Biochemist: The target is an acyl-CoA thioester hydrolase from Alphaproteobacteria: MDIPYLTPLPVDMLRRLGIPSDWNFGLADRVRFSELDALGHVNNAAYLSWFENVRLPYLAQARVTDYGPSAPRLVIAELGVRYLKEMLRGEVYVLTARTASYRNSSFQTDYAVFRITDSTAELTCSSRAAIVLRSRDGTGKLPIPDAAIAHFTRVDGATKET

The starting minibinder is: QARWSSKIIVLAAEFVRYYRYYKRRRAANGDDDDDDDDDDEDDELLDEALDDFLQKVRQDYDNYSDIDREELREVAVNFLQ

Backbone model:
């Protein structure tokens, strides 16, 4: 199977790779030598860079921002990571993202890393980030755009927090 | 509507992280002009780092040889502000 890297995968490709239907946004990549620790496993800090790599295009597709000159600031208020399985040089993986819940100016995004072997997907790492939209000058919170709320609910099944 | 492709956004984020490392490595190697650098020297360093980054990305991704350098630079500058 020919998997394009660093570009959103078609949803039907996510399913053919064995990624659960909970996830409708994903990017493929391959573990690089520079991402390894001294023991030959992916450095824990490298996963944070991977989550940024999938977060940025996800937020654009979800219509949170276009990263233009008047775009809001996106602040990570909280980040949790669960390291489930170690990964090695050259392994192919898919990074996934979705929004689980939202408030007026903040939302909780889930991320996952799926190692791909012979068109099967194995969860190796998961994460959740709390993201706050702030004005460009950083002085106040901004509401989530209506288009983004529509994407969160219609595509990702997100719920409004109480 | 997305202003830039997801591929360019991802590569720009990677480049911004690389550029910050590149600046620190230059300072640590004894070329320590941080105290009076003007904007022209920062632009030259950015372009040097971008060219080096793109050479490394091509080693990792054969099918990314057609990356639009100037578009990537534009997105990276936007992220650095």
């Amino acid at each position: 199977m020919d998997i394009p890297y660093l570009t959103p995968l078609p949803v039907d490709m996510l399913r053919r790779l064995g990624i659960p239907s909970d996830w409708n946004f994903g990017l493929a990549d391959r573990v690089r030598f520079s991402e390894l620790d001294a023991l030959g496993h992916v450095n824990n800090a490298a996963y944070l860079s991977w989550f940024e790599n999938v977060r940025l295009p996800y937020l654009a597709q979800a219509r949170v921002t276009d990263y233009g000159p008047s775009a809001p600031r996106l602040v990570i208020a909280e980040l949790g990571v669960r390291y489930l399985k170690e990964m090695l040089r050259g392994e192919v993986y898919v990074l996934t993202a979705r929004t689980a819940s939202y408030r007026n100016s903040s939302f909780q995004t889930d991320y996952a890393v799926f190692r791909i072997t012979d068109s099967t997907a194995e969860l190796t790492c998961s994460s959740r980030a709390a993201i706050v939209l702030r004005s460009r000058d950083g002085t106040g919170k901004l509401p989530i755009p209506d288009a983004a709320i529509a994407h969160f609910t219609r595509v990702d099944g997100a719920t409004k927090e109480t | 509507q997305a202003r830039w492709s997801s591929k360019i956004i991802v590569l720009a984020a990677e480049f911004v992280r690389y550029y910050r490392y590149y600046k620190r490595r230059r300072a640590a190697n004894g070329d320590d002009d941080d105290d009076d650098d003007d904007d022209d020297e920062d632009d030259e360093l950015l372009d040097e780092a971008l060219d080096d980054f793109l050479q490394k990305v091509r080693q990792d991704y054969d099918n990314y040889s057609d990356i639009d350098r100037e578009e990537l630079r534009e997105v990276a500058v936007n992220f650095l502000q």

Every structure and outcome here is a computed prediction, not a measurement.

Give a verdict on the binder edits E14K, N78V and F79M together: tighter, looser or the same?

Structural biologist: Looser, by prediction. Originally E14 pairs with the target's R32, N78 hydrogen-bonds to its Y67 backbone, and F79 rests against its L56 and Y67. The mutant cannot be placed reliably, so no single edit can be blamed.

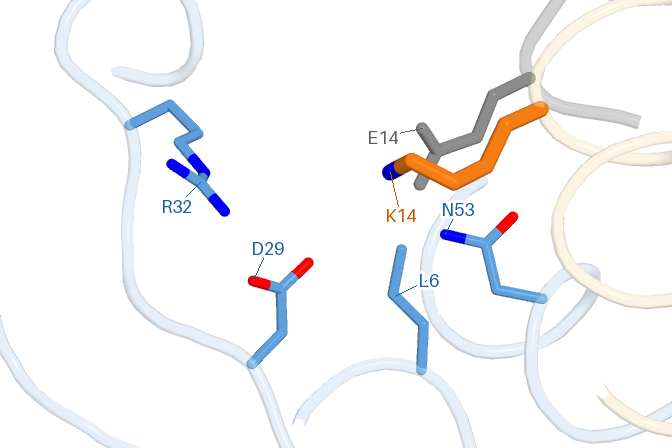
E14K, with the old side chain gray, the new one orange, and target residues L6, D29, R32 and N53 blue. Only one of the repeated predictions is pictured each time, with dashes for its possible hydrogen bonds; the discussion ignores those that don't recur across predictions.

Biochemist: True or false: F79W alone would outperform the starting design.

Structural biologist: False, it is predicted to underperform. Tryptophan keeps contact with the target's L56 but loses Y67, suggesting that the larger ring fits this hydrophobic site poorly.

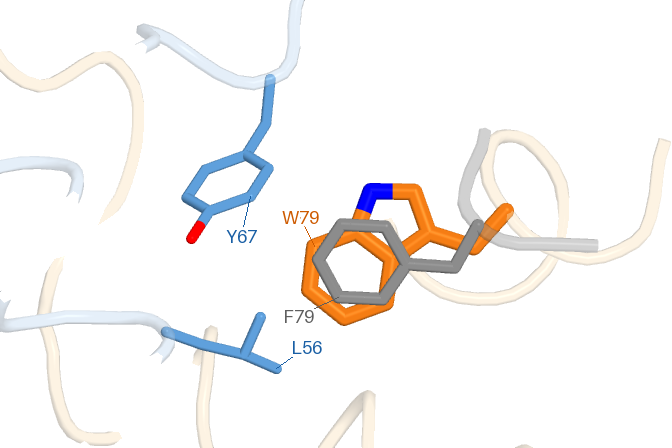
F79W beside target residues L56 and Y67.

Biochemist: Could I9S, Y64I and F79Y give a tighter hold?

Structural biologist: No, the predicted hold is far looser, with no dependable binding position. The original I9 and F79 both cover the target's L56, while Y64 covers its L6. Adding hydroxyls near L56 may be costly, but that effect isn't isolated.

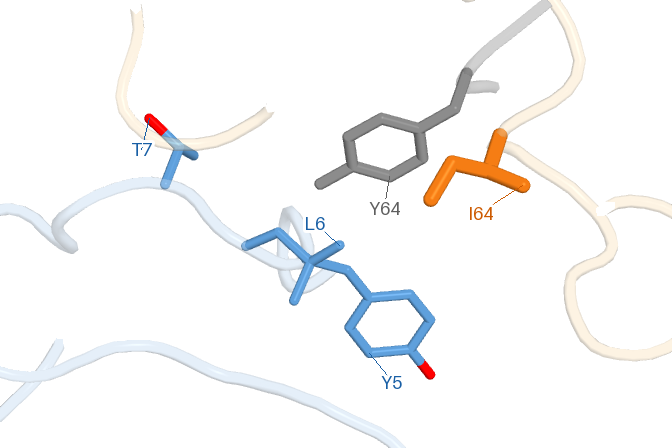
Y64I near target residues Y5, L6 and T7.

Biochemist: Would R3K, E14Q and F79H hurt binding?

Structural biologist: Yes, they're predicted to hurt badly. R3 only grazes the target, but glutamine cannot reproduce E14's salt bridge, and histidine is more polar than F79. Either might matter, though the mutant's placement is too uncertain to tell.

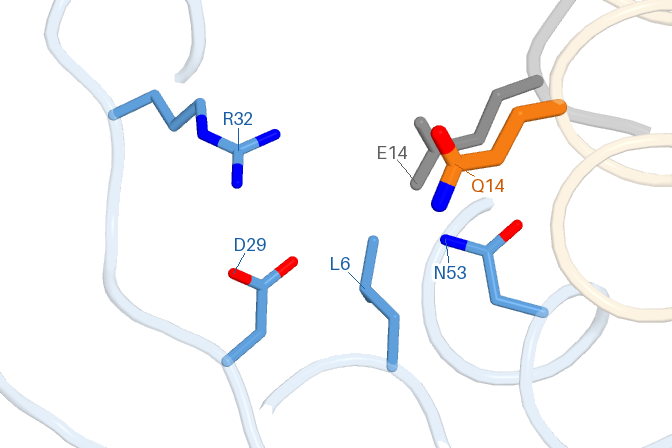
E14Q with target residues L6, D29, R32 and N53.

Biochemist: What's the verdict on R3Y, I9H and A13S?

Structural biologist: About the same, as modelled. H9 gives up the target's L56, Y3 makes no lasting contact, and S13 only brushes L56. The binder shifts, bringing its R17 against the target's E52 and its K56 against the target's S34, which may compensate. We keep the starting design.

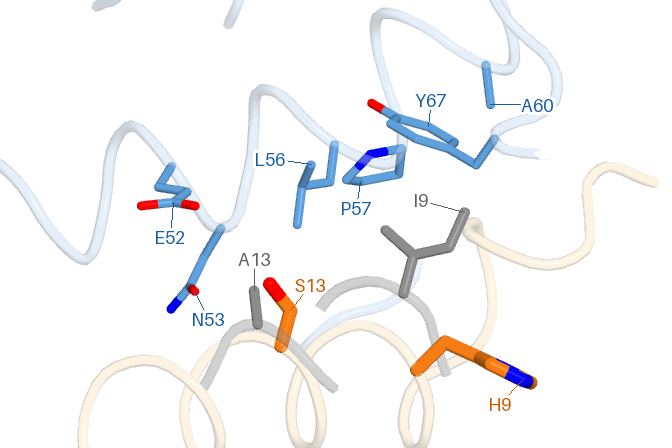
I9H and A13S near target residues E52, N53, L56, P57, A60 and Y67.

Biochemist: True or false: V10I, D60A and F79L would beat it.

Structural biologist: False, the prediction is roughly a tie. The longer I10 adds the target's L27 to valine's contacts, and L79 retains L56 and Y67, but A60 lets go of R32. Gains and losses may cancel, and these edits aren't kept.

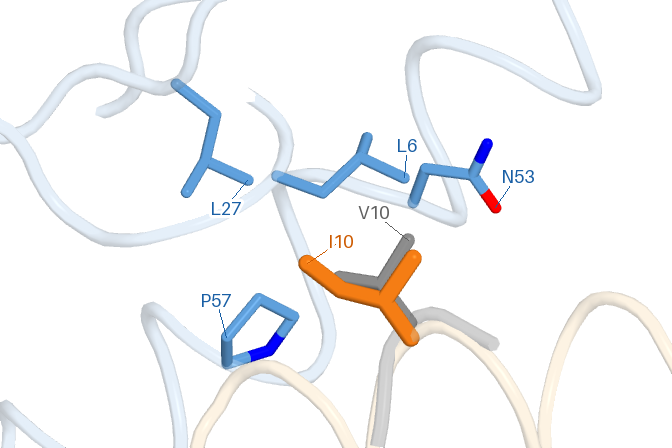
V10I among target residues L6, L27, N53 and P57.

Biochemist: Could R3Y, A13L and R17M tighten the hold?

Structural biologist: No, a far looser hold is expected, and no convincing complex emerges. The binder's R17 forms a salt bridge with the target's E52 and a hydrogen bond with N53, which methionine cannot replace. Leucine may also crowd the space that A13 leaves nearby.

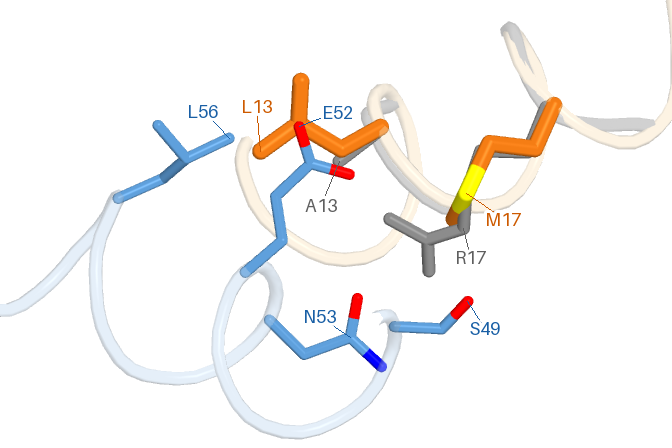
R17M and A13L, laid onto the earlier design's pose, with target residues S49, E52, N53 and L56.

Biochemist: Would K7P hurt?

Structural biologist: No, it should help greatly, according to the prediction. Lysine only skims the target's L6, whereas proline sits against L6 and T7, although the binder's V10 loses L6. Proline often suits the start of a helix, so it may steady the first helix while supplying a compact nonpolar surface. This becomes the best design so far.

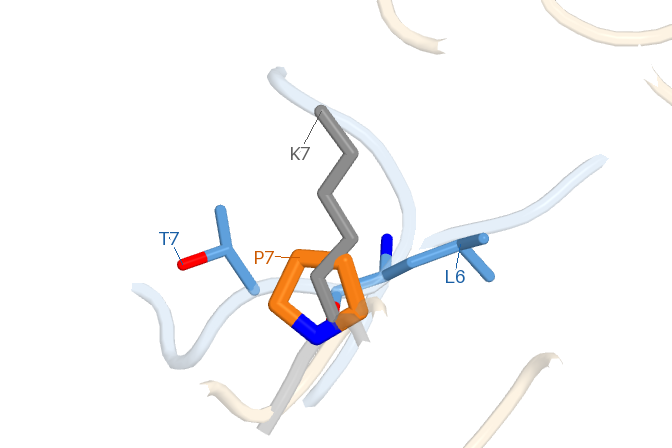
K7P beside target residues L6 and T7.

Biochemist: And adding R3P: tighter, looser or the same?

Structural biologist: Much looser, in the prediction. R3 lightly touches the target's D66 to P69 loop, and proline loses that. The binder's W4, S6 and P7 also lose the target's Y67, P8 and T7, respectively. Proline here probably distorts the approach to the helix.

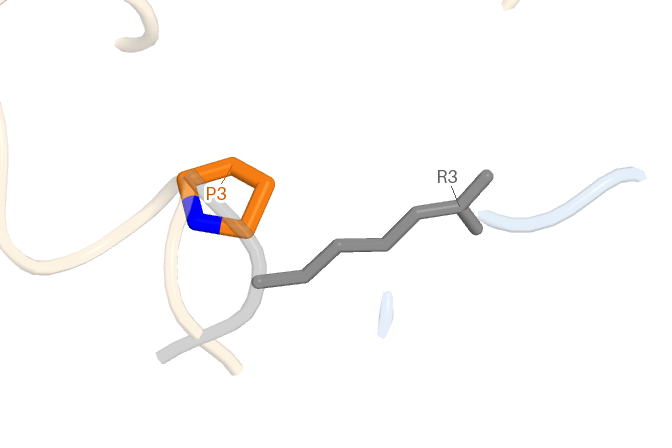
R3P, with the old binder laid onto the new pose and no target residue close enough to draw.

Biochemist: True or false: L11F, A13L and Y64F would outperform the best design so far.

Structural biologist: False, they're predicted to fall far short. F11 keeps the target's L6, and L13 presses against E52 and L56. But F64 loses L6 and the hydrogen bond to the Y5 backbone, while the binder's V10 leaves P57. The added bulk may displace the helix.

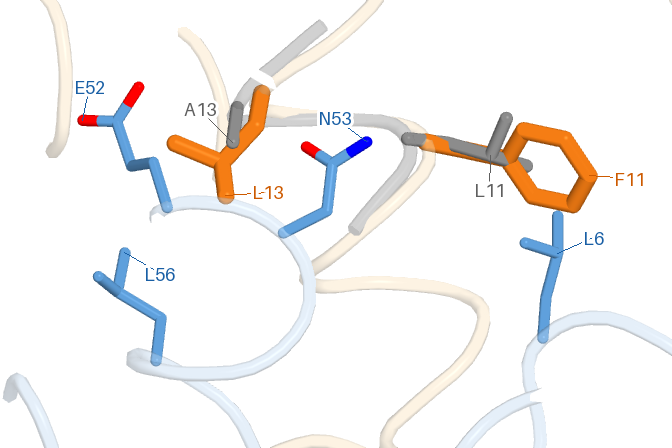
A13L and L11F with target residues L6, E52, N53 and L56.

Biochemist: Could E14M, Y21A and K56Q give a firmer grip?

Structural biologist: Yes, a firmer one is predicted. In the best design so far, E14 hydrogen-bonds to the target's N53 but lies near its negative D29, with no salt bridge to R32. Methionine removes that repulsion and leans on the target's L6. Positions 21 and 56 make no stable contact before or after, so M14 is the likeliest cause, though it isn't isolated. All three edits carry forward.

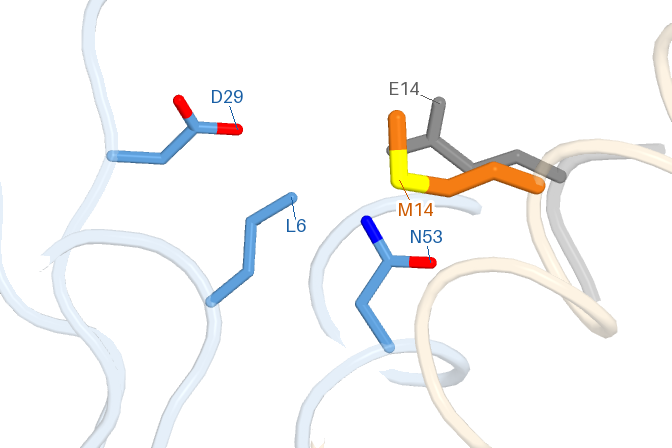
E14M near target residues L6, D29 and N53.

Biochemist: Would Q1E, R17W and Y64I do harm?

Structural biologist: Yes, severe harm is predicted. Position 1 stays marginal. W17 lies against the target's L48, S49 and E52 and hydrogen-bonds to E52, but forfeits the salt bridge and the bonds to S49 and N53. I64 loses the Y5 backbone bond and hardly reaches L6. The new packing apparently cannot repay those losses.

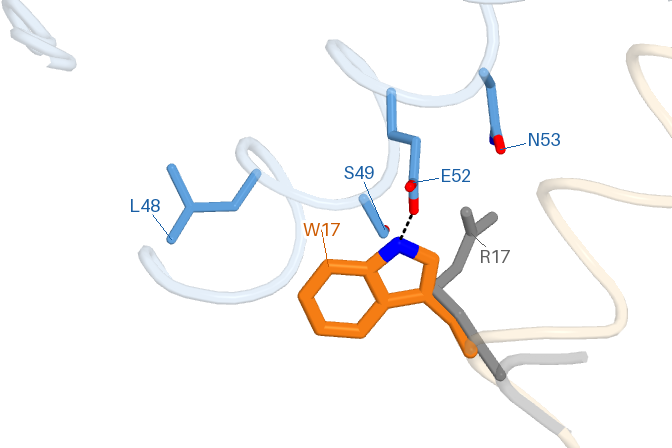
R17W with target residues L48, S49, E52 and N53.

Biochemist: Your verdict on V10A alone?

Structural biologist: Looser, as computed. Valine nestles against the target's L6, N53 and P57, while alanine scarcely reaches them. That probably leaves a gap under the helix.

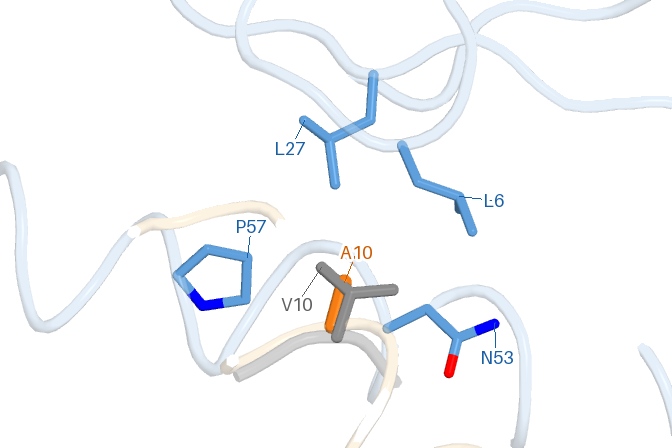
V10A among target residues L6, L27, N53 and P57.

Biochemist: True or false: W4F, S6A and Y18K would improve on the best design so far.

Structural biologist: True, they're predicted to outperform it. F4 keeps the target's Y67, A6 keeps P8, and position 18 stays off the interface, so their own contacts don't explain the gain. Elsewhere, the binder's R3 gains a salt bridge with the target's D66, and its D60 a backbone hydrogen bond with R32. The smaller side chains may let it settle better. We keep all three.

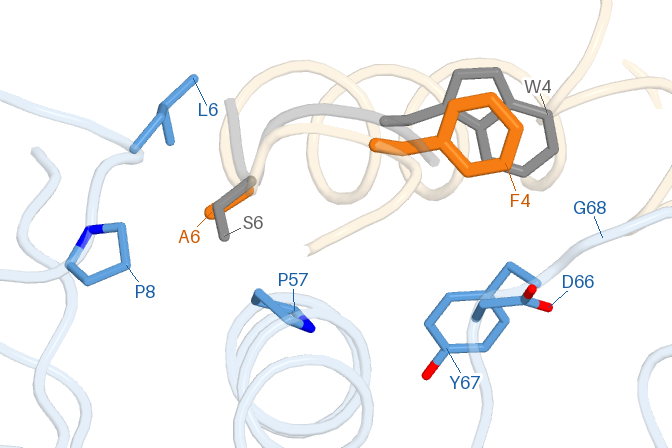
S6A and W4F near target residues L6, P8, P57, D66, Y67 and G68.

Biochemist: Could R3I, F4M and N78Y strengthen the hold?

Structural biologist: No, the modelled hold is looser. M4 still meets the target's Y67, and Y78 trades the Y67 backbone bond for packing there and bonds to G68 and R136. However, I3 loses the D66 salt bridge, and the binder's D60 loses its bond to R32, which may outweigh those additions.

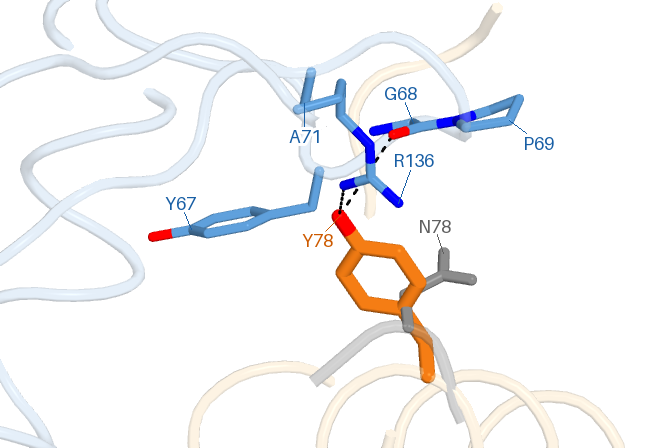
N78Y with target residues Y67, G68, P69, A71 and R136.

Biochemist: Would R3Y, R17Y and Y61Q weaken binding?

Structural biologist: Yes, drastically, by prediction, and the mutant finds no reliable position. The edits remove the arginines that pair with the target's D66 and E52. They also remove Y61, which lies against its Y5, L6, D29 and R32 and hydrogen-bonds to the last two. Their separate costs are unknown.

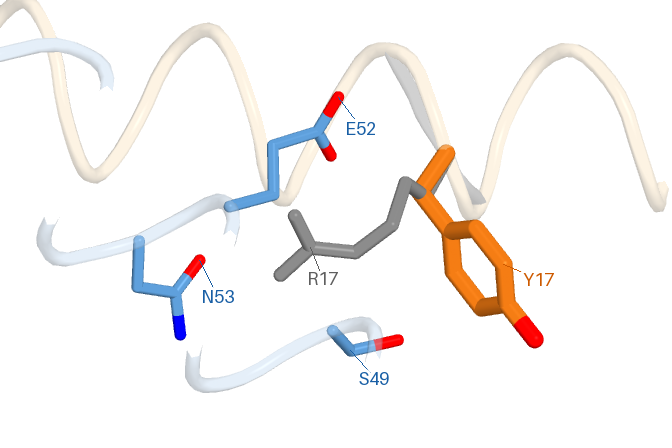
R17Y, laid onto the earlier design's pose, with target residues S49, E52 and N53.

Biochemist: Tighter, looser or the same with L11E, Y61M and Y64R?

Structural biologist: Far looser is the prediction. E11 largely withdraws from the target's L6, and M61 keeps none of tyrosine's contacts. R64 still meets L6, but loses the Y5 backbone bond and puts positive charge near the target's R32. This patch seems to prefer nonpolar cover with well-placed hydroxyls.

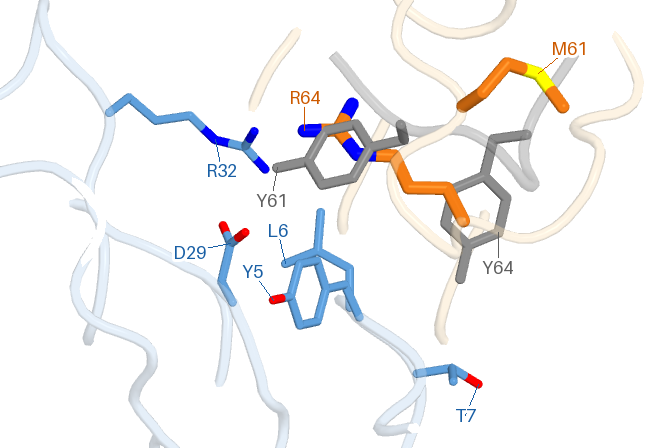
Y61M and Y64R near target residues Y5, L6, T7, D29 and R32.

Biochemist: Which design comes out best overall?

Structural biologist: The one carrying W4F, S6A, K7P, E14M, Y18K, Y21A and K56Q, predicted to bind far better than the start, with a confidently modelled interface: QARFSAPIIVLAAMFVRKYRAYKRRRAANGDDDDDDDDDDEDDELLDEALDDFLQQVRQDYDNYSDIDREELREVAVNFLQ

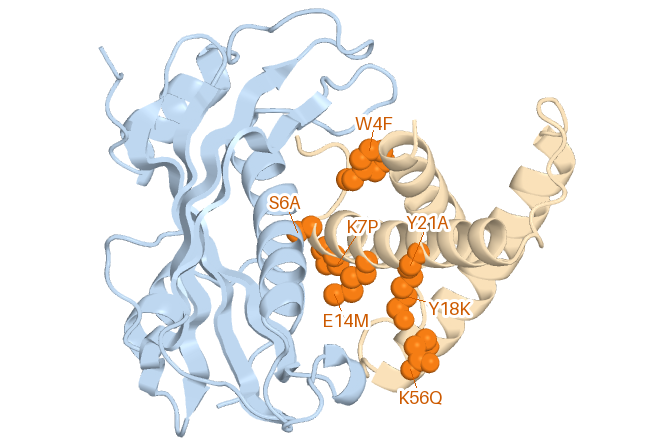
The final complex, with the target pale blue, the binder pale orange, and side chains that differ from the start as orange spheres.

Biochemist: So what does this target want from a binder?

Structural biologist: The predictions favor well-fitted nonpolar side chains along the first helix: proline at 7 against the target's T7, valine or perhaps isoleucine at 10 against N53 and P57, and leucine at 11 and methionine at 14 over L6. The binder's F4, I9 and F79 cover the target's Y67, with the latter two also meeting L56.

Around that core, they favor arginines at 3 and 17, facing the target's D66 and E52, and tyrosines at 61 and 64, which both pack and hydrogen-bond in the region of its Y5, L6, D29 and R32. Much of this evidence comes from combined edits.

The single edits argue against proline at 3, alanine at 10 and tryptophan at 79. More tentatively, the predictions discourage bulk at 13, like charges near the target's D29 or R32, and trading R17's salt bridge for more packing.